Scientist: How does an antibody grip a site that mixes greasy helical side chains with charges and an exposed strand edge? The target is a PqqD family protein from Streptomyces, or possibly one domain of it.

Target sequence: MTYRLADGVTVAETDGGTVILDLRTGAYRLLNESGAAVLRHLTEHGAQGDAPARAIAELSARHPEAADAIPGDVHLVVRALLEAKVVERS

Starting Fv: VH: EVQLVESGGGLVQPGGSLRLSCAASGFTLSFFSMHWVRQAPGKGLEWVASIYLSINFTSYADSVKGRFTISADTSKNTAYLQMNSLRAEDTAVYYCARPYHDEDDPESSAIYFGYWGQGTLVTVSS VL: DIQMTQSPSSLSASVGDRVTITCRASQSIGNNLAWYQQKPGKAPKLLIYSASTLQSGVPSRFSGSRSGTDFTLTISSLQPEDFATYYCQQDKSYPLTFGQGTKVEIK

Modelled complex:
Amino acid sequence: MTYRLADGVTVAETDGGTVILDLRTGAYRLLNESGAAVLRHLTEHGAQGDAPARAIAELSARHPEAADAIPGDVHLVVRALLEAKVVERS
Amino acid sequence: EVQLVESGGGLVQPGGSLRLSCAASGFTLSFFSMHWVRQAPGKGLEWVASIYLSINFTSYADSVKGRFTISADTSKNTAYLQMNSLRAEDTAVYYCARPYHDEDDPESSAIYFGYWGQGTLVTVSS
Amino acid sequence: DIQMTQSPSSLSASVGDRVTITCRASQSIGNNLAWYQQKPGKAPKLLIYSASTLQSGVPSRFSGSRSGTDFTLTISSLQPEDFATYYCQQDKSYPLTFGQGTKVEIK
């Protein structure tokens, strides 16, 4: 399964972190480290393997104390991004 | 042990404001979504709001849109519900809740509330 | 929006009875349904998720099933601790919605 940013959505890096700007609605959303990692893997061109699985692997390596929770969080975040039409299946 | 503890309920006049807190322990809030569900006295359960903290996405029931704001402070492991322009029909016990994740279905994105706080009562009365 | 209609609104039963509660979705939700138990003054407790999967620690006398958009919670032999109110909840789409509840009372 591959994903891409939806048309009208842009991503910016700021001092406070990764920000999603949705030009369709004017919404600004600051992501935490985990959300930024998920979005990066979903939209990364040419990457090997399934994007949710890559995000889970990265986050679990960085946060071994949260490893049990990370698969569920990643899949809920992917669902939320799709429902908000920030990302699309491609 | 997962625990959720609500606070901030009380008596308020119509048009007033309250902020509810949901203090989480036993897990790191930044890796979960958080939800508010309310129950008017003698009535059923009504979903109110959700936040996905990692991406700061929010969703609201139509009955509260424009009046309530869900937020979180991950440094305090606490979620909030800011309630403005309160009405009599907002009188309820407010629960915070978070999803149960089935490890035997790791690709699940389902929202089934496996963990609940004890609730905090909000009474809106003149 | 997906409406969840529970029936009956209340029922009276004796210990040992078989109890059936139904919940109907206003449109297809697949298996995206949970059942909760709530006792007075307490938070709801998740009993069943994905229509038929028992949550850990829930007694095997509880079961759930689906036929199309109709969902059933069954208690095979009612126990004293089962007198409570039961709610279904769909997770197909926002807004997340609950049935209005079924109160199970002592006959």

Colleague: It has to cover the hydrocarbon without leaving buried polar groups unpartnered. All binding effects here are predictions from scoring computer-generated interfaces, and nothing is measured. Numbering runs sequentially along each chain, not by an antibody scheme. Binder residues carry VH or VL, and unprefixed ones are the target's. Each variant is compared with the incumbent, the best design so far.

Scientist: What do VH S30T and VH F57Y do together?

Colleague: Predicted affinity is about the same, so the starting design stays. In CDR-H1, either side chain at VH 30 only grazes N32 and D73. In CDR-H2, the tyrosine gives up contact with I20, A80, L81 and V86 but hydrogen-bonds to the E83 backbone, possibly an even trade.

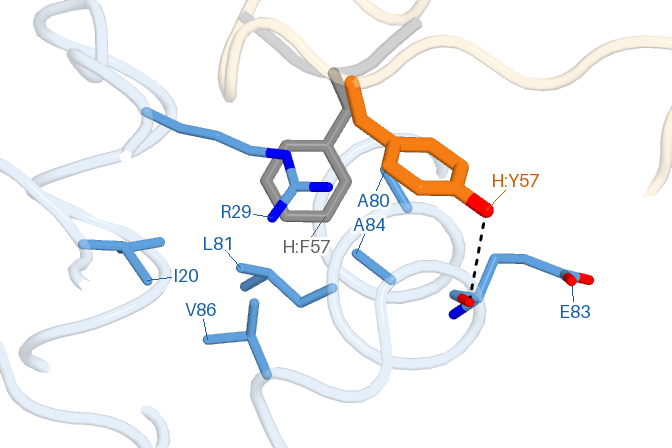
VH F57Y near target I20, R29, A80, L81, E83, A84 and V86, with the old side chain gray, the new one orange and the target's residues blue. Here and below, any dashes link polar atoms that lie close in one sampled model; only those that persist from model to model count as bonds in the text.

Scientist: And VL K92S, in CDR-L3?

Colleague: Predicted binding is essentially unchanged. Lysine just brushes R79, and serine brushes R79 and E83, so little seems to be at stake.

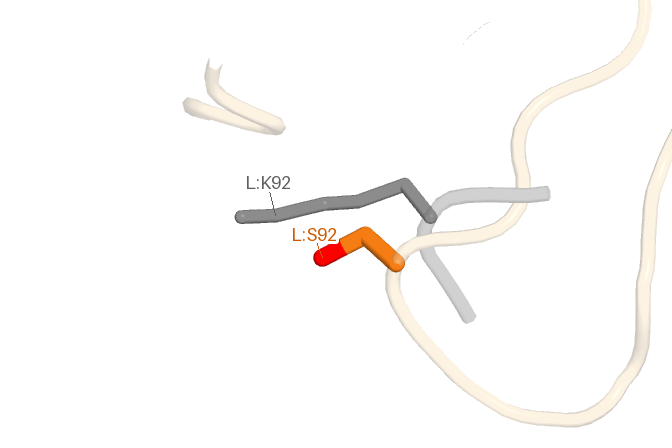
VL K92S, with no target residue close enough to be drawn.

Scientist: What about VH N56I?

Colleague: It is a far poorer predicted binder, with no reliable bound arrangement. The asparagine hardly meets R29 and L30, so its contacts don't explain this. Perhaps a branched side chain distorts CDR-H2.

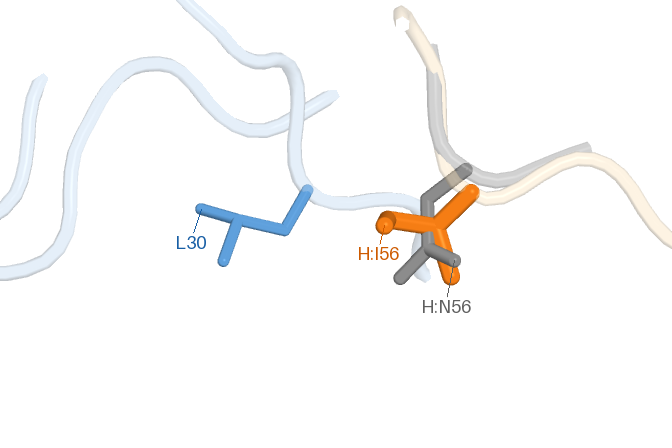
VH N56I beside target L30.

Scientist: What happens with VH F32G?

Colleague: Predicted affinity rises, and this becomes the incumbent. The phenylalanine rested on A69, while glycine scarcely touches D73. However, VH R98 gains a salt bridge to D73, VH S30 gains a backbone hydrogen bond to N32, and VH E103 no longer sits near the like-charged D68. Removing the ring probably lets the loops settle better.

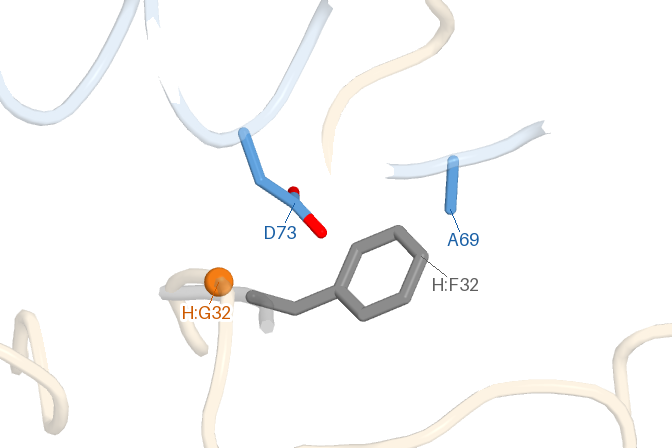
VH F32G with target A69 and D73.

Scientist: How does VH S54I fare?

Colleague: It is predicted to weaken binding greatly. The serine, in CDR-H2, pairs backbone to backbone with N32 and lies against S34. Isoleucine still bonds to N32 and adds contact with G35 and V77, but VH F57 loses L81 and V86. The extra bulk may displace the loop.

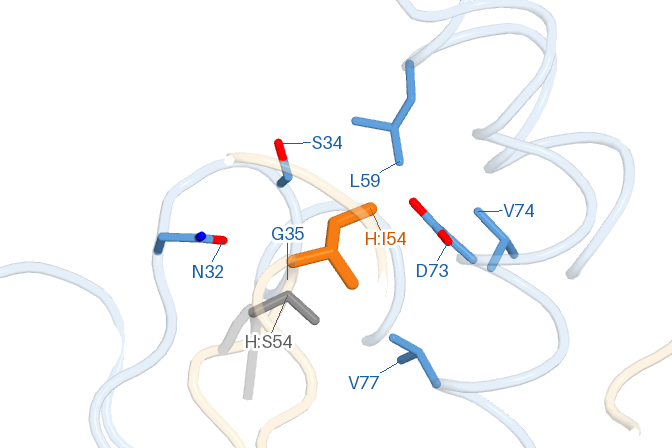
VH S54I among target N32, S34, G35, L59, D73, V74 and V77.

Scientist: And VH F57W?

Colleague: Predicted affinity holds about level, so phenylalanine stays. Tryptophan keeps A80 and A84 but loses R29, L81 and V86. Meanwhile VH I55 reaches A80 and VL Y94 reaches E83, which may compensate.

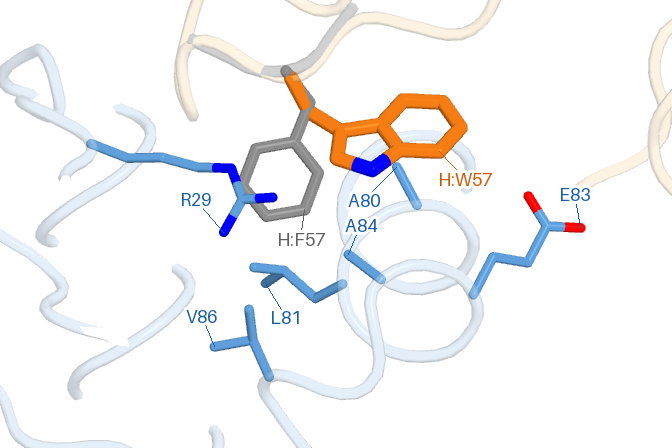
VH F57W with target R29, A80, L81, E83, A84 and V86.

Scientist: What does VH I111S do in CDR-H3?

Colleague: Predicted affinity falls sharply, and the complex can't be modelled with confidence. Isoleucine lay against L76 and R79. A small polar serine probably can't cover that surface or support the loop as well.

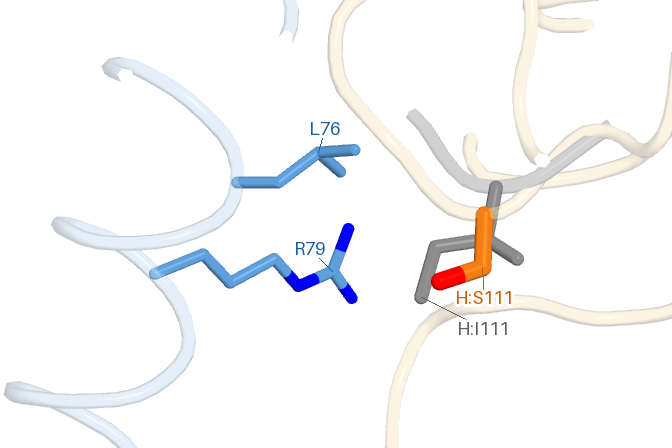
VH I111S with target L76 and R79.

Scientist: What about VH F31L?

Colleague: Predicted binding is stronger, making this the incumbent. Both residues touch S34 and D73, but leucine exchanges the ring's contacts with H63 and A66 for L59 and I70. It appears to fit better among these aliphatic helix residues, even though VH F57 lets go of A80 and L81.

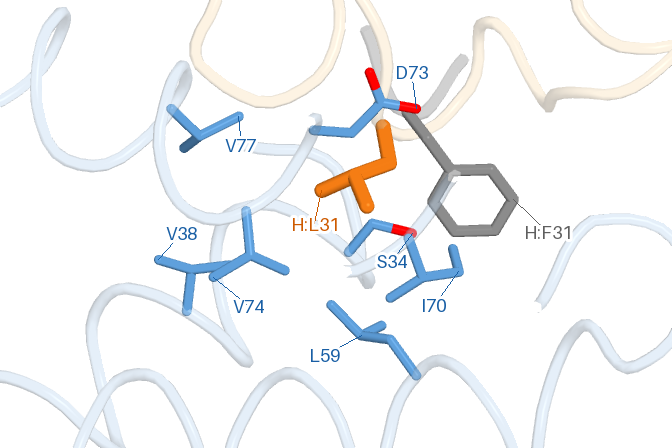
VH F31L among target S34, V38, L59, I70, D73, V74 and V77.

Scientist: And VH S54D?

Colleague: Predicted affinity decreases steeply. Aspartate keeps the backbone pairing with N32, hydrogen-bonds to S34 and touches V77. But VH L31 loses S34 and L59, and VH N56 loses its backbone bond to R29. Crowding could explain it, with a charge beside valine perhaps adding to the cost.

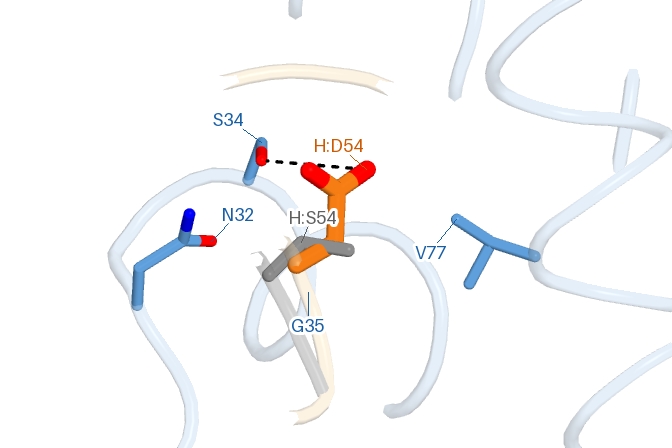
VH S54D with target N32, S34, G35 and V77.

Scientist: How about VH S54F?

Colleague: Predicted binding is much weaker. The N32 pairing survives, the ring reaches V77 and A80, and new hydrogen bonds form nearby. Yet VH Y52 loses L76 and A80, and VH I55 loses L81. Branched, charged and aromatic replacements all disturb their neighbors, which suggests that size is the problem.

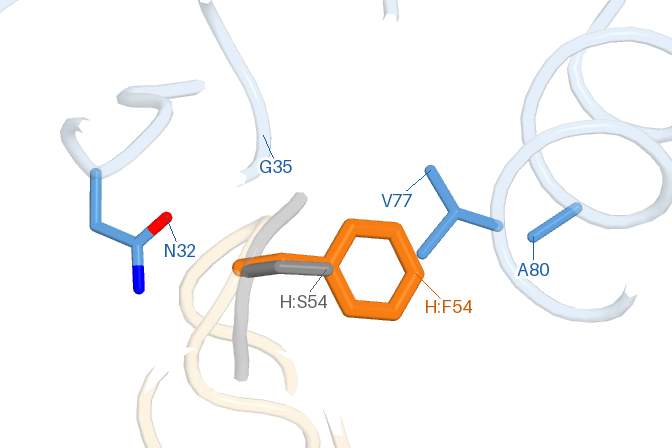
VH S54F with target N32, G35, V77 and A80.

Scientist: What comes of VH L31Y with VH S109A?

Colleague: The pair is predicted to weaken binding. Tyrosine leaves L59 and I70 for H63 and A66, much like the earlier phenylalanine, and hydrogen-bonds to H63. In CDR-H3, alanine keeps serine's contacts with H75 and R79, including the backbone bond to R79. I suspect the tyrosine, though this variant can't separate them.

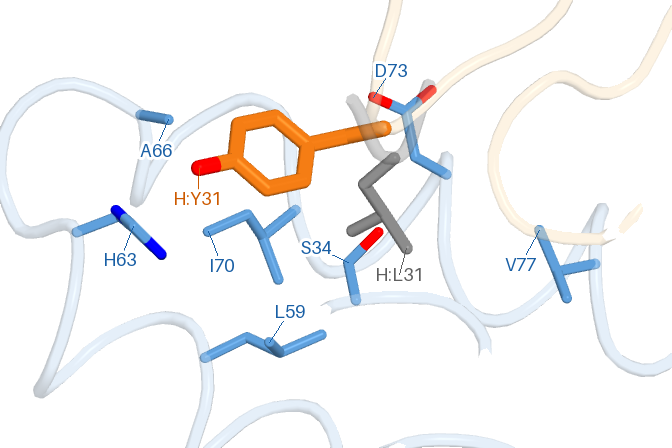
VH L31Y with target S34, L59, H63, A66, I70, D73 and V77.

Scientist: And VH N56L with VH S109W?

Colleague: Predicted affinity falls. Leucine leans on R29 but loses asparagine's backbone bond to it. Tryptophan lies along P71, G72 and H75, giving up R79. VH P106 also loses its backbone bond to H75, and VH E103 comes close to D68 again. Either mutation could be responsible.

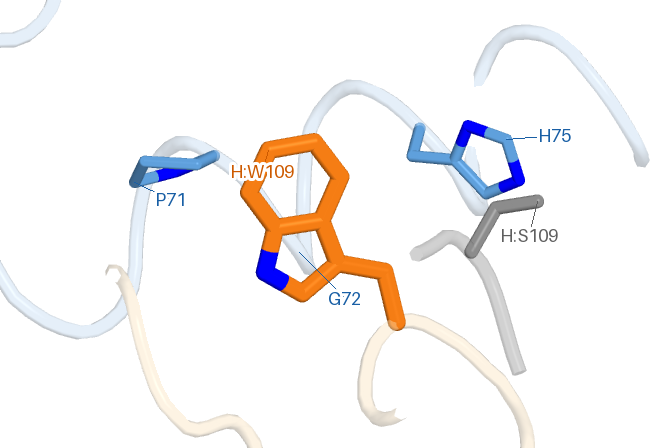
VH S109W with target P71, G72 and H75, the old binder laid onto the new pose.

Scientist: What about VH G32S with VH L53I?

Colleague: There is little change in predicted binding, and neither is kept. Before and after, VH 32 only skims D73 and VH 53 only skims N32. These modest swaps seem to fit without adding anything.

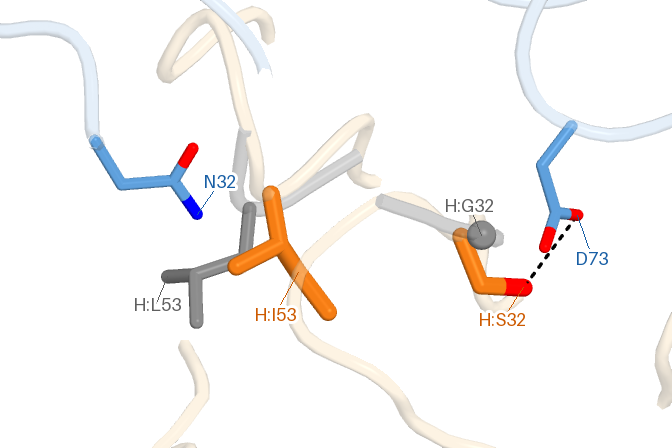
VH G32S and VH L53I with target N32 and D73.

Scientist: What do VH Y52R and VH S108F give?

Colleague: Predicted affinity increases, and both join the incumbent. In CDR-H2, tyrosine lay on L76 and A80, whereas arginine lies on L76 and V77, presumably using its hydrocarbon stem. In CDR-H3, serine grazed H75, and phenylalanine only grazes G72 and H75. VH S30 gains a hydrogen bond to S34 and VH L31 reaches V74, while VH N56 loses its bond to R29 and VH I111 loses R79. Neither mutation can be credited alone.

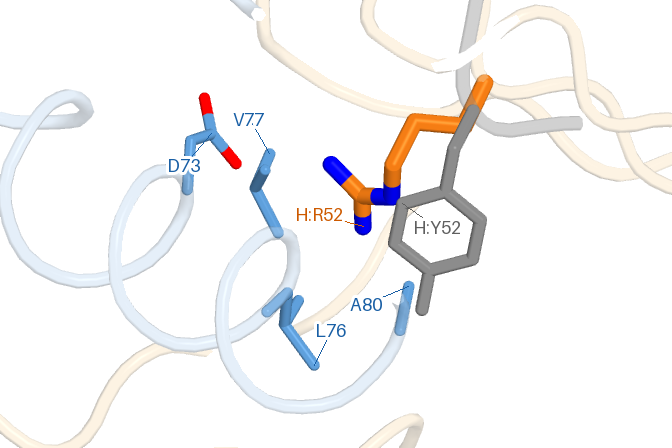
VH Y52R with target D73, L76, V77 and A80.

Scientist: And VH S30V with VH I55K?

Colleague: Predicted binding is far weaker, and no trustworthy pose emerges. The serine hydrogen-bonded to N32 and S34, and valine has no hydroxyl to offer. The isoleucine made a backbone bond to R29 and nestled against L31 and L81, an unwelcoming place for lysine's charge. Either or both could be the cause.

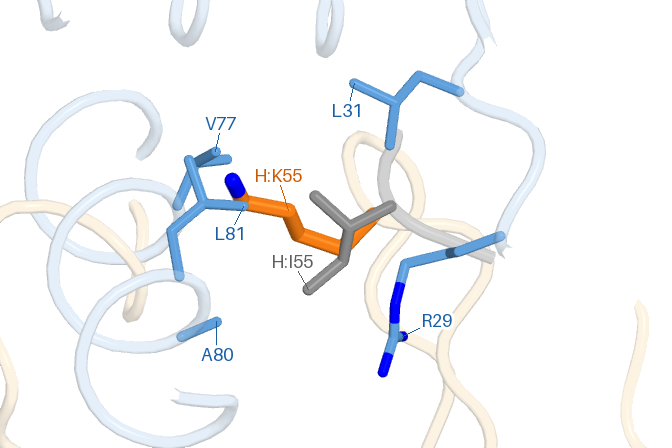
VH I55K with target R29, L31, V77, A80 and L81, the variant laid onto the earlier design's pose.

Scientist: What does VH L53K do?

Colleague: It is about an equal predicted binder, so leucine remains. Both side chains make only glancing contact with N32, and the charge can probably stay in water.

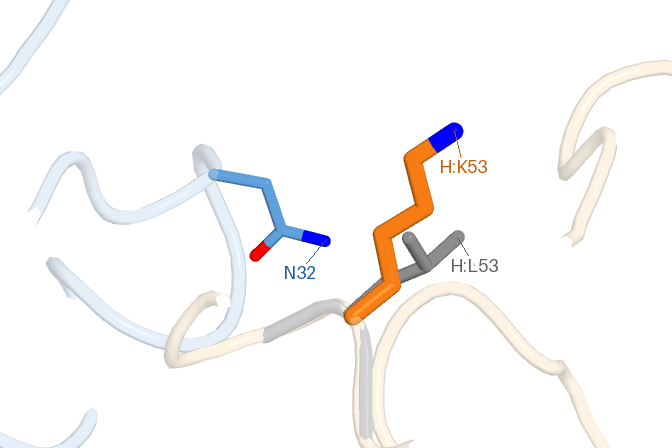
VH L53K beside target N32.

Scientist: And VH G32K?

Colleague: Predicted affinity drops a long way, with no dependable model of the complex. Glycine sits at the fringe of D73, so a positive charge might look attractive. But glycine and serine are accommodated here while phenylalanine and lysine fare worse, which suggests a lack of room.

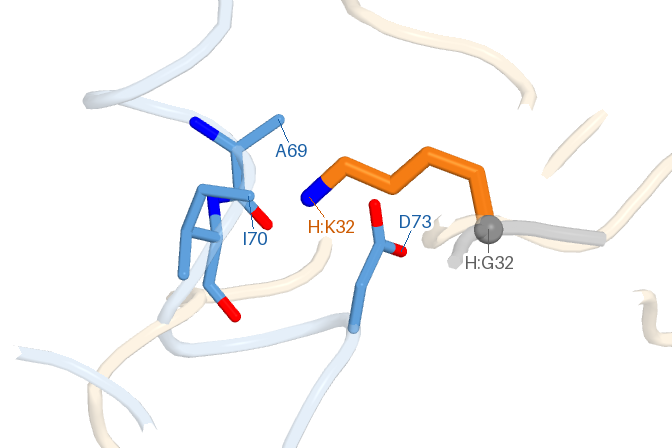
VH G32K with target A69, I70 and D73, the variant laid onto the earlier design's pose.

Scientist: What about VH S109A alone?

Colleague: Predicted affinity barely moves, and serine stays. Alanine keeps the contacts with H75, L76 and R79 and the backbone bond to R79, so the hydroxyl seems dispensable. That points toward VH L31Y as the liability in the earlier pair, although the background differs.

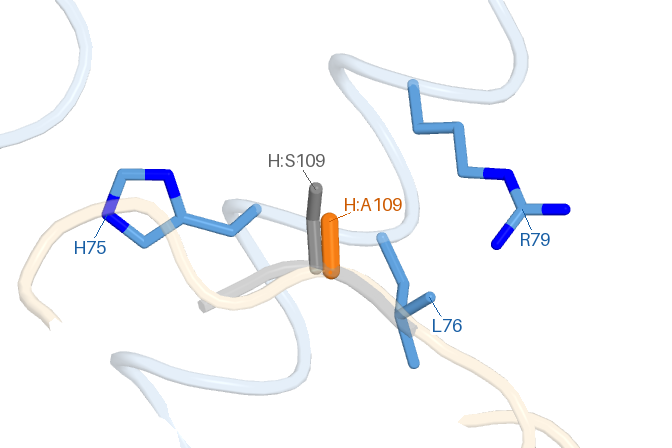
VH S109A with target H75, L76 and R79.

Scientist: Which design is best overall?

Colleague: The one carrying VH F31L, F32G, Y52R and S108F. It is a far better predicted binder than the start, and its interface is modelled with confidence.

Final Fv: VH: EVQLVESGGGLVQPGGSLRLSCAASGFTLSLGSMHWVRQAPGKGLEWVASIRLSINFTSYADSVKGRFTISADTSKNTAYLQMNSLRAEDTAVYYCARPYHDEDDPEFSAIYFGYWGQGTLVTVSS VL: DIQMTQSPSSLSASVGDRVTITCRASQSIGNNLAWYQQKPGKAPKLLIYSASTLQSGVPSRFSGSRSGTDFTLTISSLQPEDFATYYCQQDKSYPLTFGQGTKVEIK

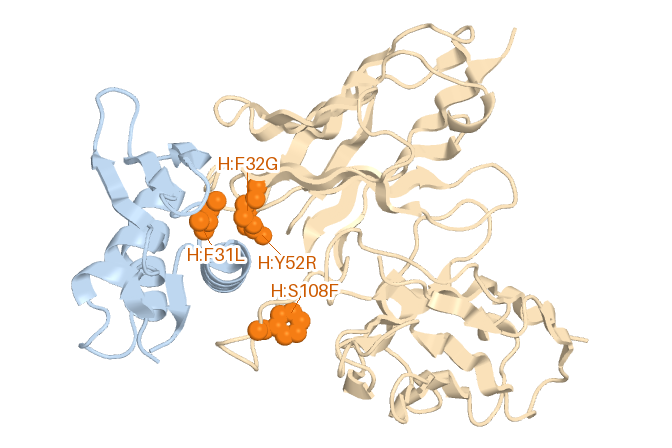
The whole final complex, with the target pale blue, the binder pale orange and the side chains that differ from the start as orange spheres.

Scientist: So what does this target want from a binder?

Colleague: The predictions favor aliphatic side chains on its hydrophobic patches: leucine at VH 31 against L59, I70, V74 and V77, and isoleucine at VH 55 against L31 and L81. They also favor keeping VH I111. VH R52 covers L76 and V77, though its benefit is seen only together with VH F108.

Polar contacts frame that core. VH R98 pairs with D73 and VL D91 with R79, VH S30 bonds to N32 and S34, and the backbones of VH 54, 55, 106 and 109 bond to N32, R29, H75 and R79, respectively.

Small residues are favored at VH 32 and 54, and probably at VH 109. VH 53, VH 57 and VL 92 tolerate the replacements tried. The predictions argue against bulk at VH 32 or 54, rings at VH 31, serine at VH 111 and isoleucine at VH 56, and less certainly against a charge at VH 55 or valine at VH 30. Above all, they favor side chains that leave their neighbors' contacts room to form.